# Reshaping a nanobody against a staphylococcal helix-turn-helix protein

A glutamine sits in a helix near the start of the target chain, offering an amide that can both donate and accept hydrogen bonds. The target is a Staphylococcus helix-turn-helix protein that binds the mecA promoter region, and the binder is a nanobody.

Target sequence: MDRQSFTDLIQTKFKMVRIEAGYTQDTMAQTIGLSKKTLVQIEKERVLPNWTTCISICALFRDSEVLNSTFGCDPLEIVSNNFKKSLCISKPCTNK

Starting nanobody: QVQLQESGGGLVQAGGSLRLSCAASGSISRFLSMDWDRQAPGKQRELVATIYRGGSTDYADSVKGRFTISRDNAKNTVYLQMNSLKPEDTAVYYCNALEPVNEHANRRYWGQGTQVTVSS

Computed backbone of the complex, before any changes:
Amino acid sequence: MDRQSFTDLIQTKFKMVRIEAGYTQDTMAQTIGLSKKTLVQIEKERVLPNWTTCISICALFRDSEVLNSTFGCDPLEIVSNNFKKSLCISKPCTNK
Amino acid sequence: QVQLQESGGGLVQAGGSLRLSCAASGSISRFLSMDWDRQAPGKQRELVATIYRGGSTDYADSVKGRFTISRDNAKNTVYLQMNSLKPEDTAVYYCNALEPVNEHANRRYWGQGTQVTVSS
Repeated sequence: MDRQSFTDLIQTKFKMVRIEAGYTQDTMAQTIGLSKKTLVQIEKERVLPNWTTCISICALFRDSEVLNSTFGCDPLEIVSNNFKKSLCISKPCTNK
Repeated sequence: QVQLQESGGGLVQAGGSLRLSCAASGSISRFLSMDWDRQAPGKQRELVATIYRGGSTDYADSVKGRFTISRDNAKNTVYLQMNSLKPEDTAVYYCNALEPVNEHANRRYWGQGTQVTVSS
């Protein structure tokens, strides 16, 4: 999975992650560190979350069923296994 | 509002070369990156090459060593030099550009695409 495809998936699922958490747009924006305007634009698919915003979403919503179903595993394991150098041993994707 | 227009596609025999151009309607120096993607019939779109604002480049493994992305900021144009072409390189090639909107979000602009057909 490349960075462009990963970013597109995060954008597409972003609103559902918020609804799953029971957050308002204002609470979601504060939680991630976005302006409400930027959050609304992401939910309308008018802008893409940048790379660091995508990583923040995966970290903050690691237990999200929306993200886990979308990636088929833990969102942070997708990020670690696909987008950074492994230490000595690569870990496979795990579901609980 | 940035418009991107690709040119230089066409029919070429295997082993041949083509040079694609992507002309932008405005300054390209503000983009974080510009990419070439391709999509073959019945396949998913794939990233082929990227040039970043600082001048560094990345390539898909399938084209590394054969394709070269470059740019001319004065002409607001990005190029894809495609050498040693293979039938599997047959696709519509798309130029796209990534523009920062703010510290957390970007916007991507797409060209219309140009057909590259490599005959055996």

Numbering runs sequentially along each chain and follows no antibody scheme. All structures here are computed, and every verdict on binding is a prediction from a modelled interface, not a measurement.

That glutamine, the target's Gln4, initially meets the binder's Arg45 and Arg108. The binder's CDR3 loop also lies along the target's Val47 to Asn50 loop and reaches Gly33, Leu34, Thr38 and Thr53. Each trial modifies the current lead, the best design so far, and is compared with it.

## Trial 1: glutamate in place of Pro100

The binder's Pro100, in CDR3, makes no steady contact with the target. With glutamate here, the binder is predicted to bind more readily, and this becomes the current lead. Glutamate makes no steady contact either. Removing proline's backbone constraint may help the neighbouring residues settle.

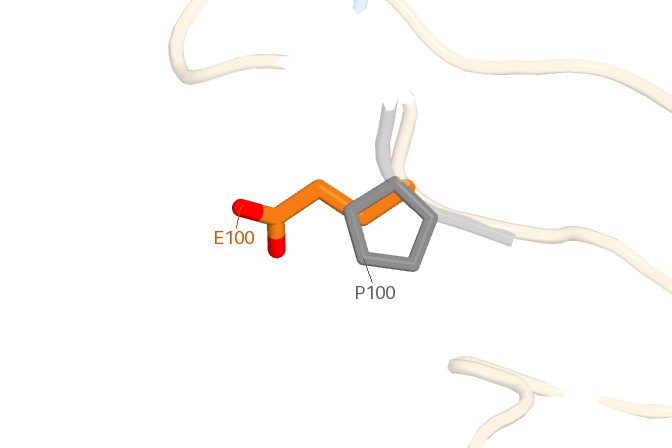
Glutamate in place of Pro100, with the old side chain gray and the new one orange; target residues, blue in these close-ups, are too distant to appear. Throughout, dashed lines are the polar contacts of just the one model drawn; the description keeps to bonds found in a majority of the models.

## Trial 2: tyrosine in place of Arg108

The binder's Arg108, in CDR3, rests against the target's Gln4. The tyrosine variant is predicted to bind far worse and is dropped. The ring touches Gln4 and the target's Leu48, but hydrogen bonds disappear between binder Asp35 and target Gln4, and between binder His104 and the target's Gly33 backbone. A rigid ring may fit this polar spot less well than a flexible, charged chain.

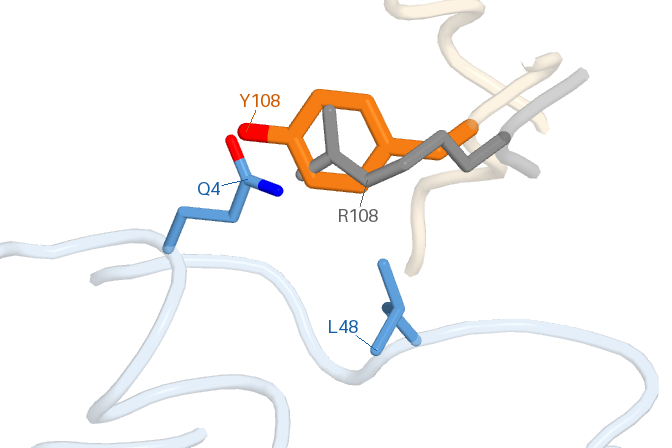
Tyrosine in place of Arg108, with the target's Gln4 and Leu48.

## Trial 3: serine in place of Arg30

The binder's Arg30, in CDR1, has no lasting target contact. Against the current lead, serine comes out about equivalent in the prediction and is not kept. It also stays clear of the target, which may explain the indifference.

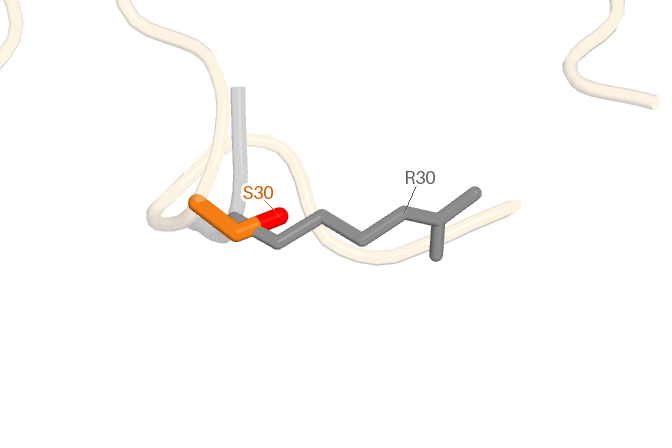
Serine in place of Arg30, with no target residue near enough to draw.

## Trial 4: serine in place of Arg30, isoleucine in place of Thr57

Like Arg30, the binder's Thr57 in CDR2 does not engage the target. Predicted affinity for the pair is essentially unaltered, so the current lead stands. Neither new side chain finds a partner.

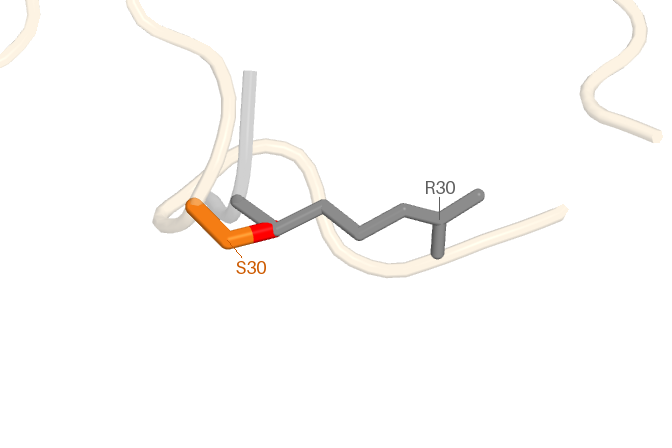
Serine in place of Arg30, one of the paired substitutions, with no target residue in range.

## Trial 5: glycine in place of Tyr52

The binder's Tyr52, in CDR2, holds no steady contact. With glycine, the binder is expected to bind more readily, and the substitution is carried forward. Glycine touches nothing, but binder Leu47 now lies against target Cys88, and binder Asp58 hydrogen-bonds to target Ser86. Less bulk or a freer backbone may let this face approach the target's C-terminal stretch.

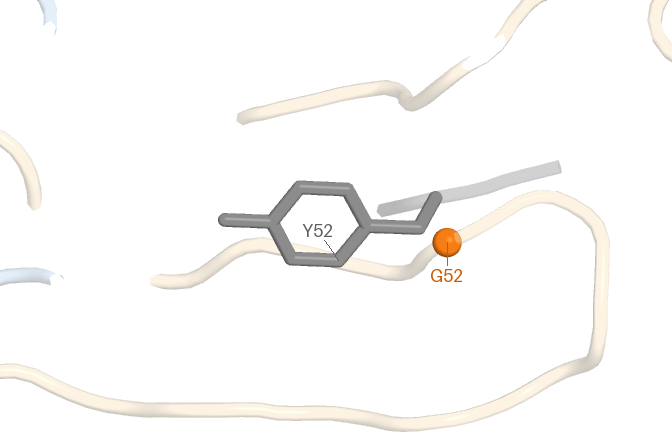
Glycine in place of Tyr52, with no target residue close by.

## Trial 6: histidine in place of Asp58

The binder's Asp58, in CDR2, hydrogen-bonds to the target's Ser86 and the backbone of Leu87. The histidine variant is predicted to bind worse and is set aside. Histidine keeps no steady contact, binder Leu47 leaves target Cys88, and binder Asn96 loses its hydrogen bond to target Gln4. A new salt bridge from binder Arg45 to target Asp8 apparently cannot compensate.

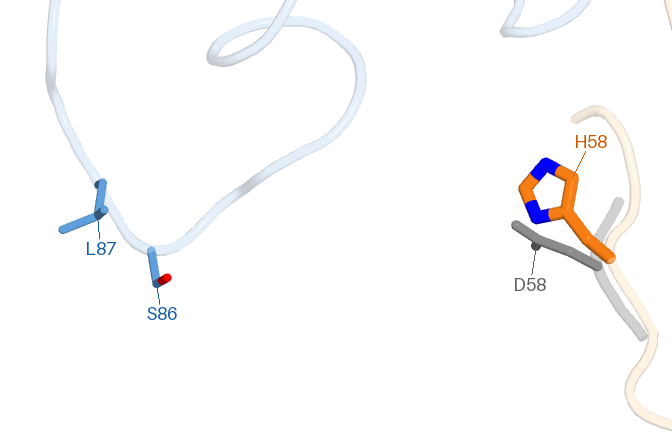
Histidine in place of Asp58, with the target's Ser86 and Leu87.

## Trial 7: leucine in place of Ala105

The binder's Ala105, in CDR3, nestles against the target's Val47. Leucine is computed to be far worse than the current lead and is discarded. The complex has no reliable modelled arrangement, so new contacts cannot be read. Plausibly, the space fits a methyl group and little more.

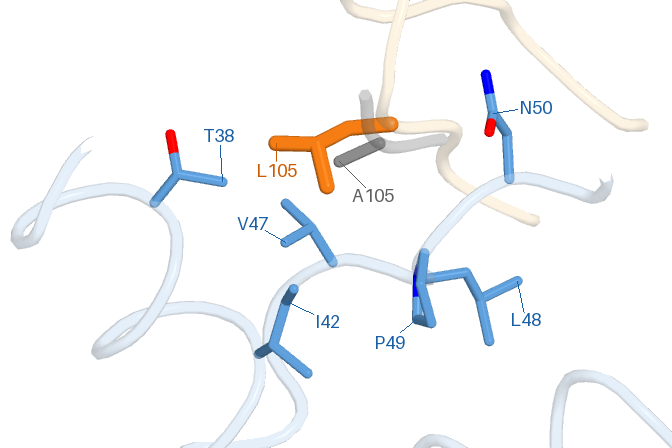
Leucine in place of Ala105, with the target's Thr38, Ile42, Val47, Leu48, Pro49 and Asn50.

## Trial 8: serine in place of Arg30, isoleucine in place of Thr57

This pair of non-contacting binder positions is now changed in a lead carrying Gly52. Predicted affinity is compromised, and the pair is not kept. Neither new residue meets the target, yet binder Leu47 loses target Asp2 and Cys88, and binder Asp58 loses target Ser86. The effect seems indirect and dependent on the surrounding sequence, and neither substitution can be singled out.

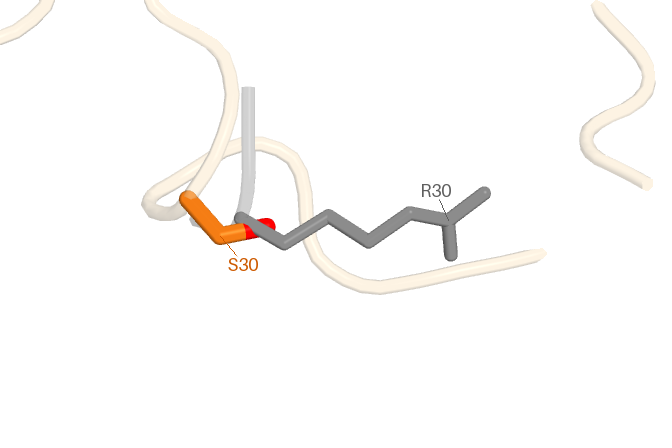
Serine in place of Arg30 in the Gly52 design, with no target residue within reach.

## Trial 9: leucine in place of Asn106

The binder's Asn106, in CDR3, shares a backbone hydrogen bond with the target's Leu48 and leans on Asn50. With leucine, the binder is predicted to bind far less readily, so asparagine stays. The local contacts survive, but binder Leu47 and Asp58 lose their links to target Asp2 and Ser86, respectively. Nothing local explains so large a drop, though the amide may help shape the loop.

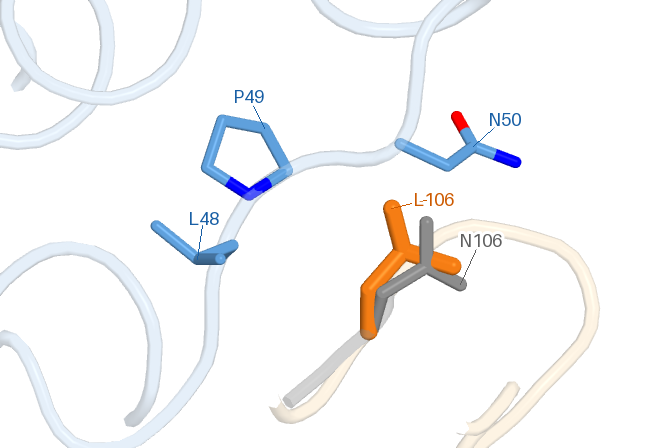
Leucine in place of Asn106, with the target's Leu48, Pro49 and Asn50.

## Trial 10: serine in place of Asp58

The binder's Asp58 still bonds to the target's Ser86 and Leu87 backbone. The serine variant is expected to bind worse and is dropped. Serine holds no steady contact, and binder Leu47 again leaves target Cys88. Since larger and smaller polar replacements both fall short, the carboxylate's reach and ability to accept hydrogen bonds likely matter.

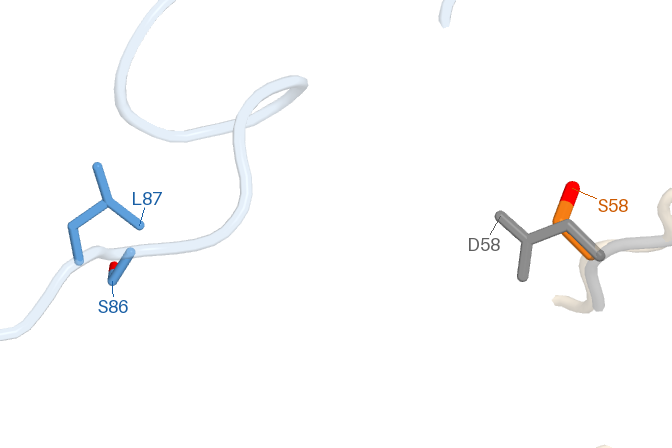
Serine in place of Asp58, with the target's Ser86 and Leu87.

## Trial 11: phenylalanine in place of Val101

The binder's Val101, in CDR3, sits against the target's Val47. Phenylalanine is modelled as worse than the current lead, which remains. The ring still touches Val47, and binder Arg108 gains target Leu48, but hydrogen bonds from binder Leu47 to target Asp2 and binder Asp58 to target Ser86 vanish. The extra bulk may nudge the whole binder.

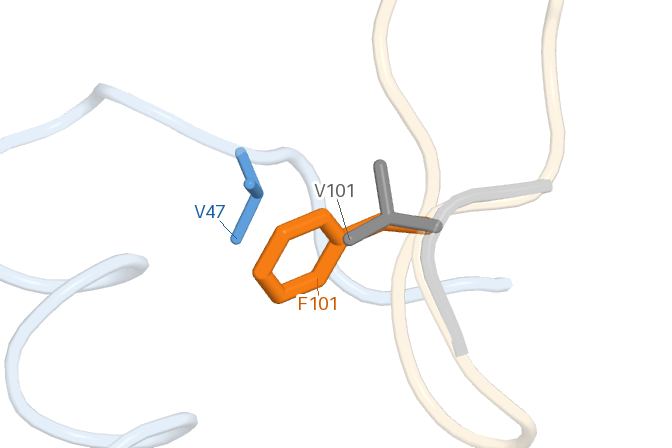
Phenylalanine in place of Val101, with the target's Val47.

## Trial 12: glutamate in place of Ser33, threonine in place of Ser56

Neither the binder's Ser33 in CDR1 nor its Ser56 in CDR2 steadily touches the target. Predicted affinity improves, and both substitutions join the current lead. The new side chains make no steady contacts themselves. However, binder Arg45 forms a salt bridge with target Asp8, and binder Leu47 and Asp58 settle against target Leu87 as Leu47 leaves Cys88. This suggests a shift in seating, attributable only to the pair.

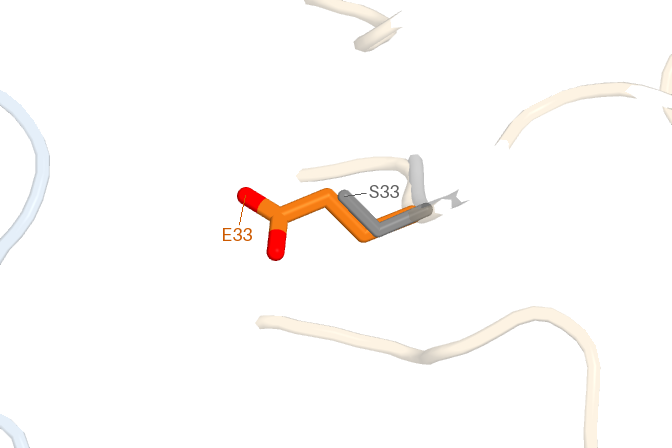
Glutamate in place of Ser33, with no target residue near enough to show.

## Trial 13: tyrosine in place of Asn102

The binder's Asn102, in CDR3, hydrogen-bonds to the target's Thr38. With tyrosine, the binder is predicted to bind less readily, and the variant is dropped. The ring spreads over the target's Lys37, Gln41 and Val47, but the Thr38 bond goes. So do the Arg45 salt bridge and the backbone bonds from binder Glu103 to target Asn50 and binder His104 to target Thr53. The ring likely displaces the loop.

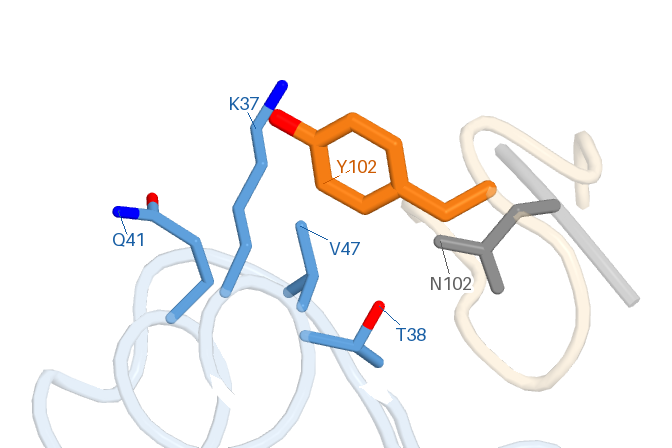
Tyrosine in place of Asn102, with the target's Lys37, Thr38, Gln41 and Val47.

## Trial 14: serine in place of Arg30, tyrosine in place of Gly52

Neither binder position engages the target, and tyrosine restores the original residue at 52. The variant is predicted to bind about equally and is not adopted. The new residues make no steady contact, while binder Leu47 and Asp58 come away from target Leu87. Glycine's earlier advantage may depend on context, though the accompanying serine clouds the comparison.

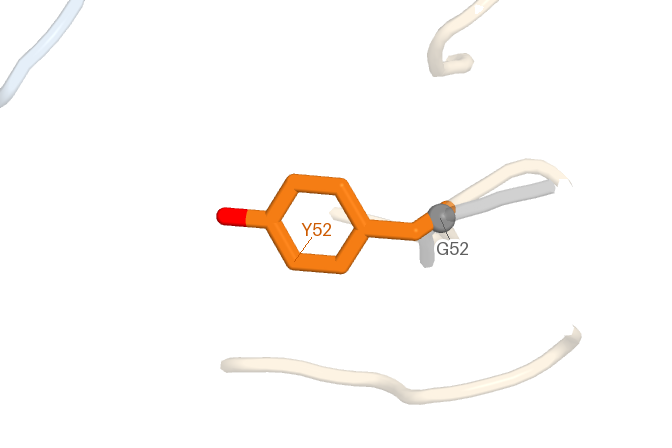
Tyrosine in place of Gly52, with no target residue in view.

## Trial 15: histidine in place of Asn96

The binder's Asn96, at the base of CDR3, hydrogen-bonds to the target's Gln4. Histidine is computed to be far worse than the current lead and is rejected. It keeps that bond, and binder Arg108 gains target Leu48 and a salt bridge to Asp8. Yet binder Arg45 loses its own bridge, and binder Leu47 loses its backbone bond to target Asp2 and its contact with Leu87. The larger ring may crowd the residues around Gln4.

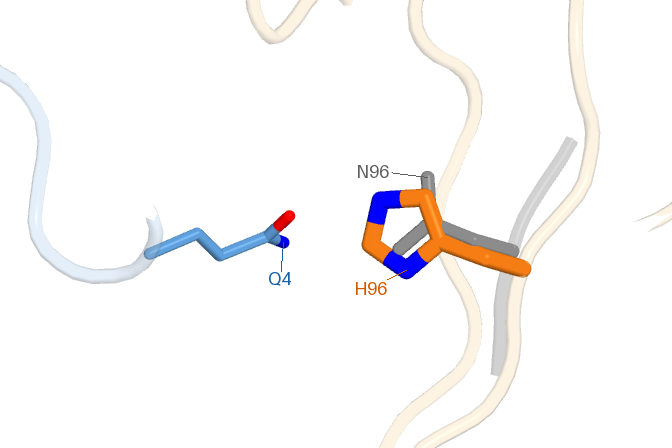
Histidine in place of Asn96, with the target's Gln4.

## Trial 16: glycine in place of Asp35

The binder's Asp35, in CDR1, also hydrogen-bonds to the target's Gln4. Predicted affinity with glycine is compromised, so aspartate stays. Glycine offers no contact, and the same Arg45 and Leu47 interactions disappear as in the previous trial. Holding Gln4 probably helps position this whole face.

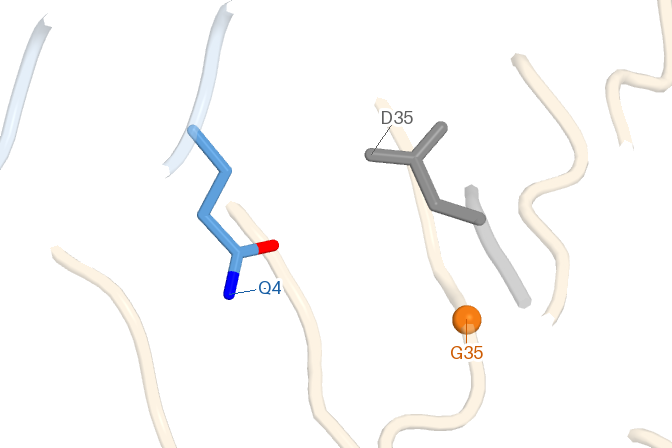
Glycine in place of Asp35, with the target's Gln4.

## The resulting design

The best design is the lead from trial 12, carrying Glu33, Gly52, Thr56 and Glu100. It has a confidently modelled interface and is predicted to bind far better than the start, although none of these residues steadily touches the target.

Final sequence: QVQLQESGGGLVQAGGSLRLSCAASGSISRFLEMDWDRQAPGKQRELVATIGRGGTTDYADSVKGRFTISRDNAKNTVYLQMNSLKPEDTAVYYCNALEEVNEHANRRYWGQGTQVTVSS

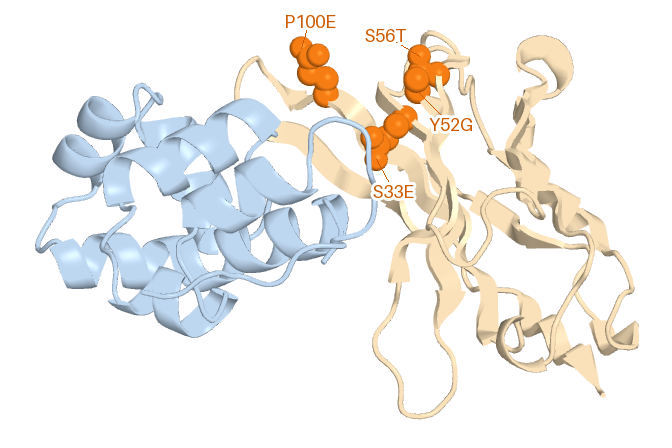
The final complex, with the target pale blue, the binder pale orange and side chains that differ from the start as orange spheres.

## What this target wants

The predictions favor a polar cradle for the target's Gln4: hydrogen bonds from the binder's Asp35, Asp37, Arg45 and Asn96, with Arg108 alongside and Arg45 also pairing with target Asp8.

In CDR3, they favor compact nonpolar residues, Val101 and Ala105, against target Val47, and asparagine at 102 for target Thr38. The backbones of binder Glu103, His104 and Asn106 bond to the target's Leu48, Asn50 and Thr53, and asparagine is preferred to leucine at 106.

The binder's Leu47 holds target Asp2 and joins binder Thr50 and Asp58 against target Leu87. Aspartate is favored over histidine or serine at 58.

The predictions argue against added bulk at binder positions 96, 101, 102 and 105, tyrosine at 108, and removal of the carboxylate at 35 or 58. The gains come from positions outside direct contact, whose effects need checking in each new sequence context.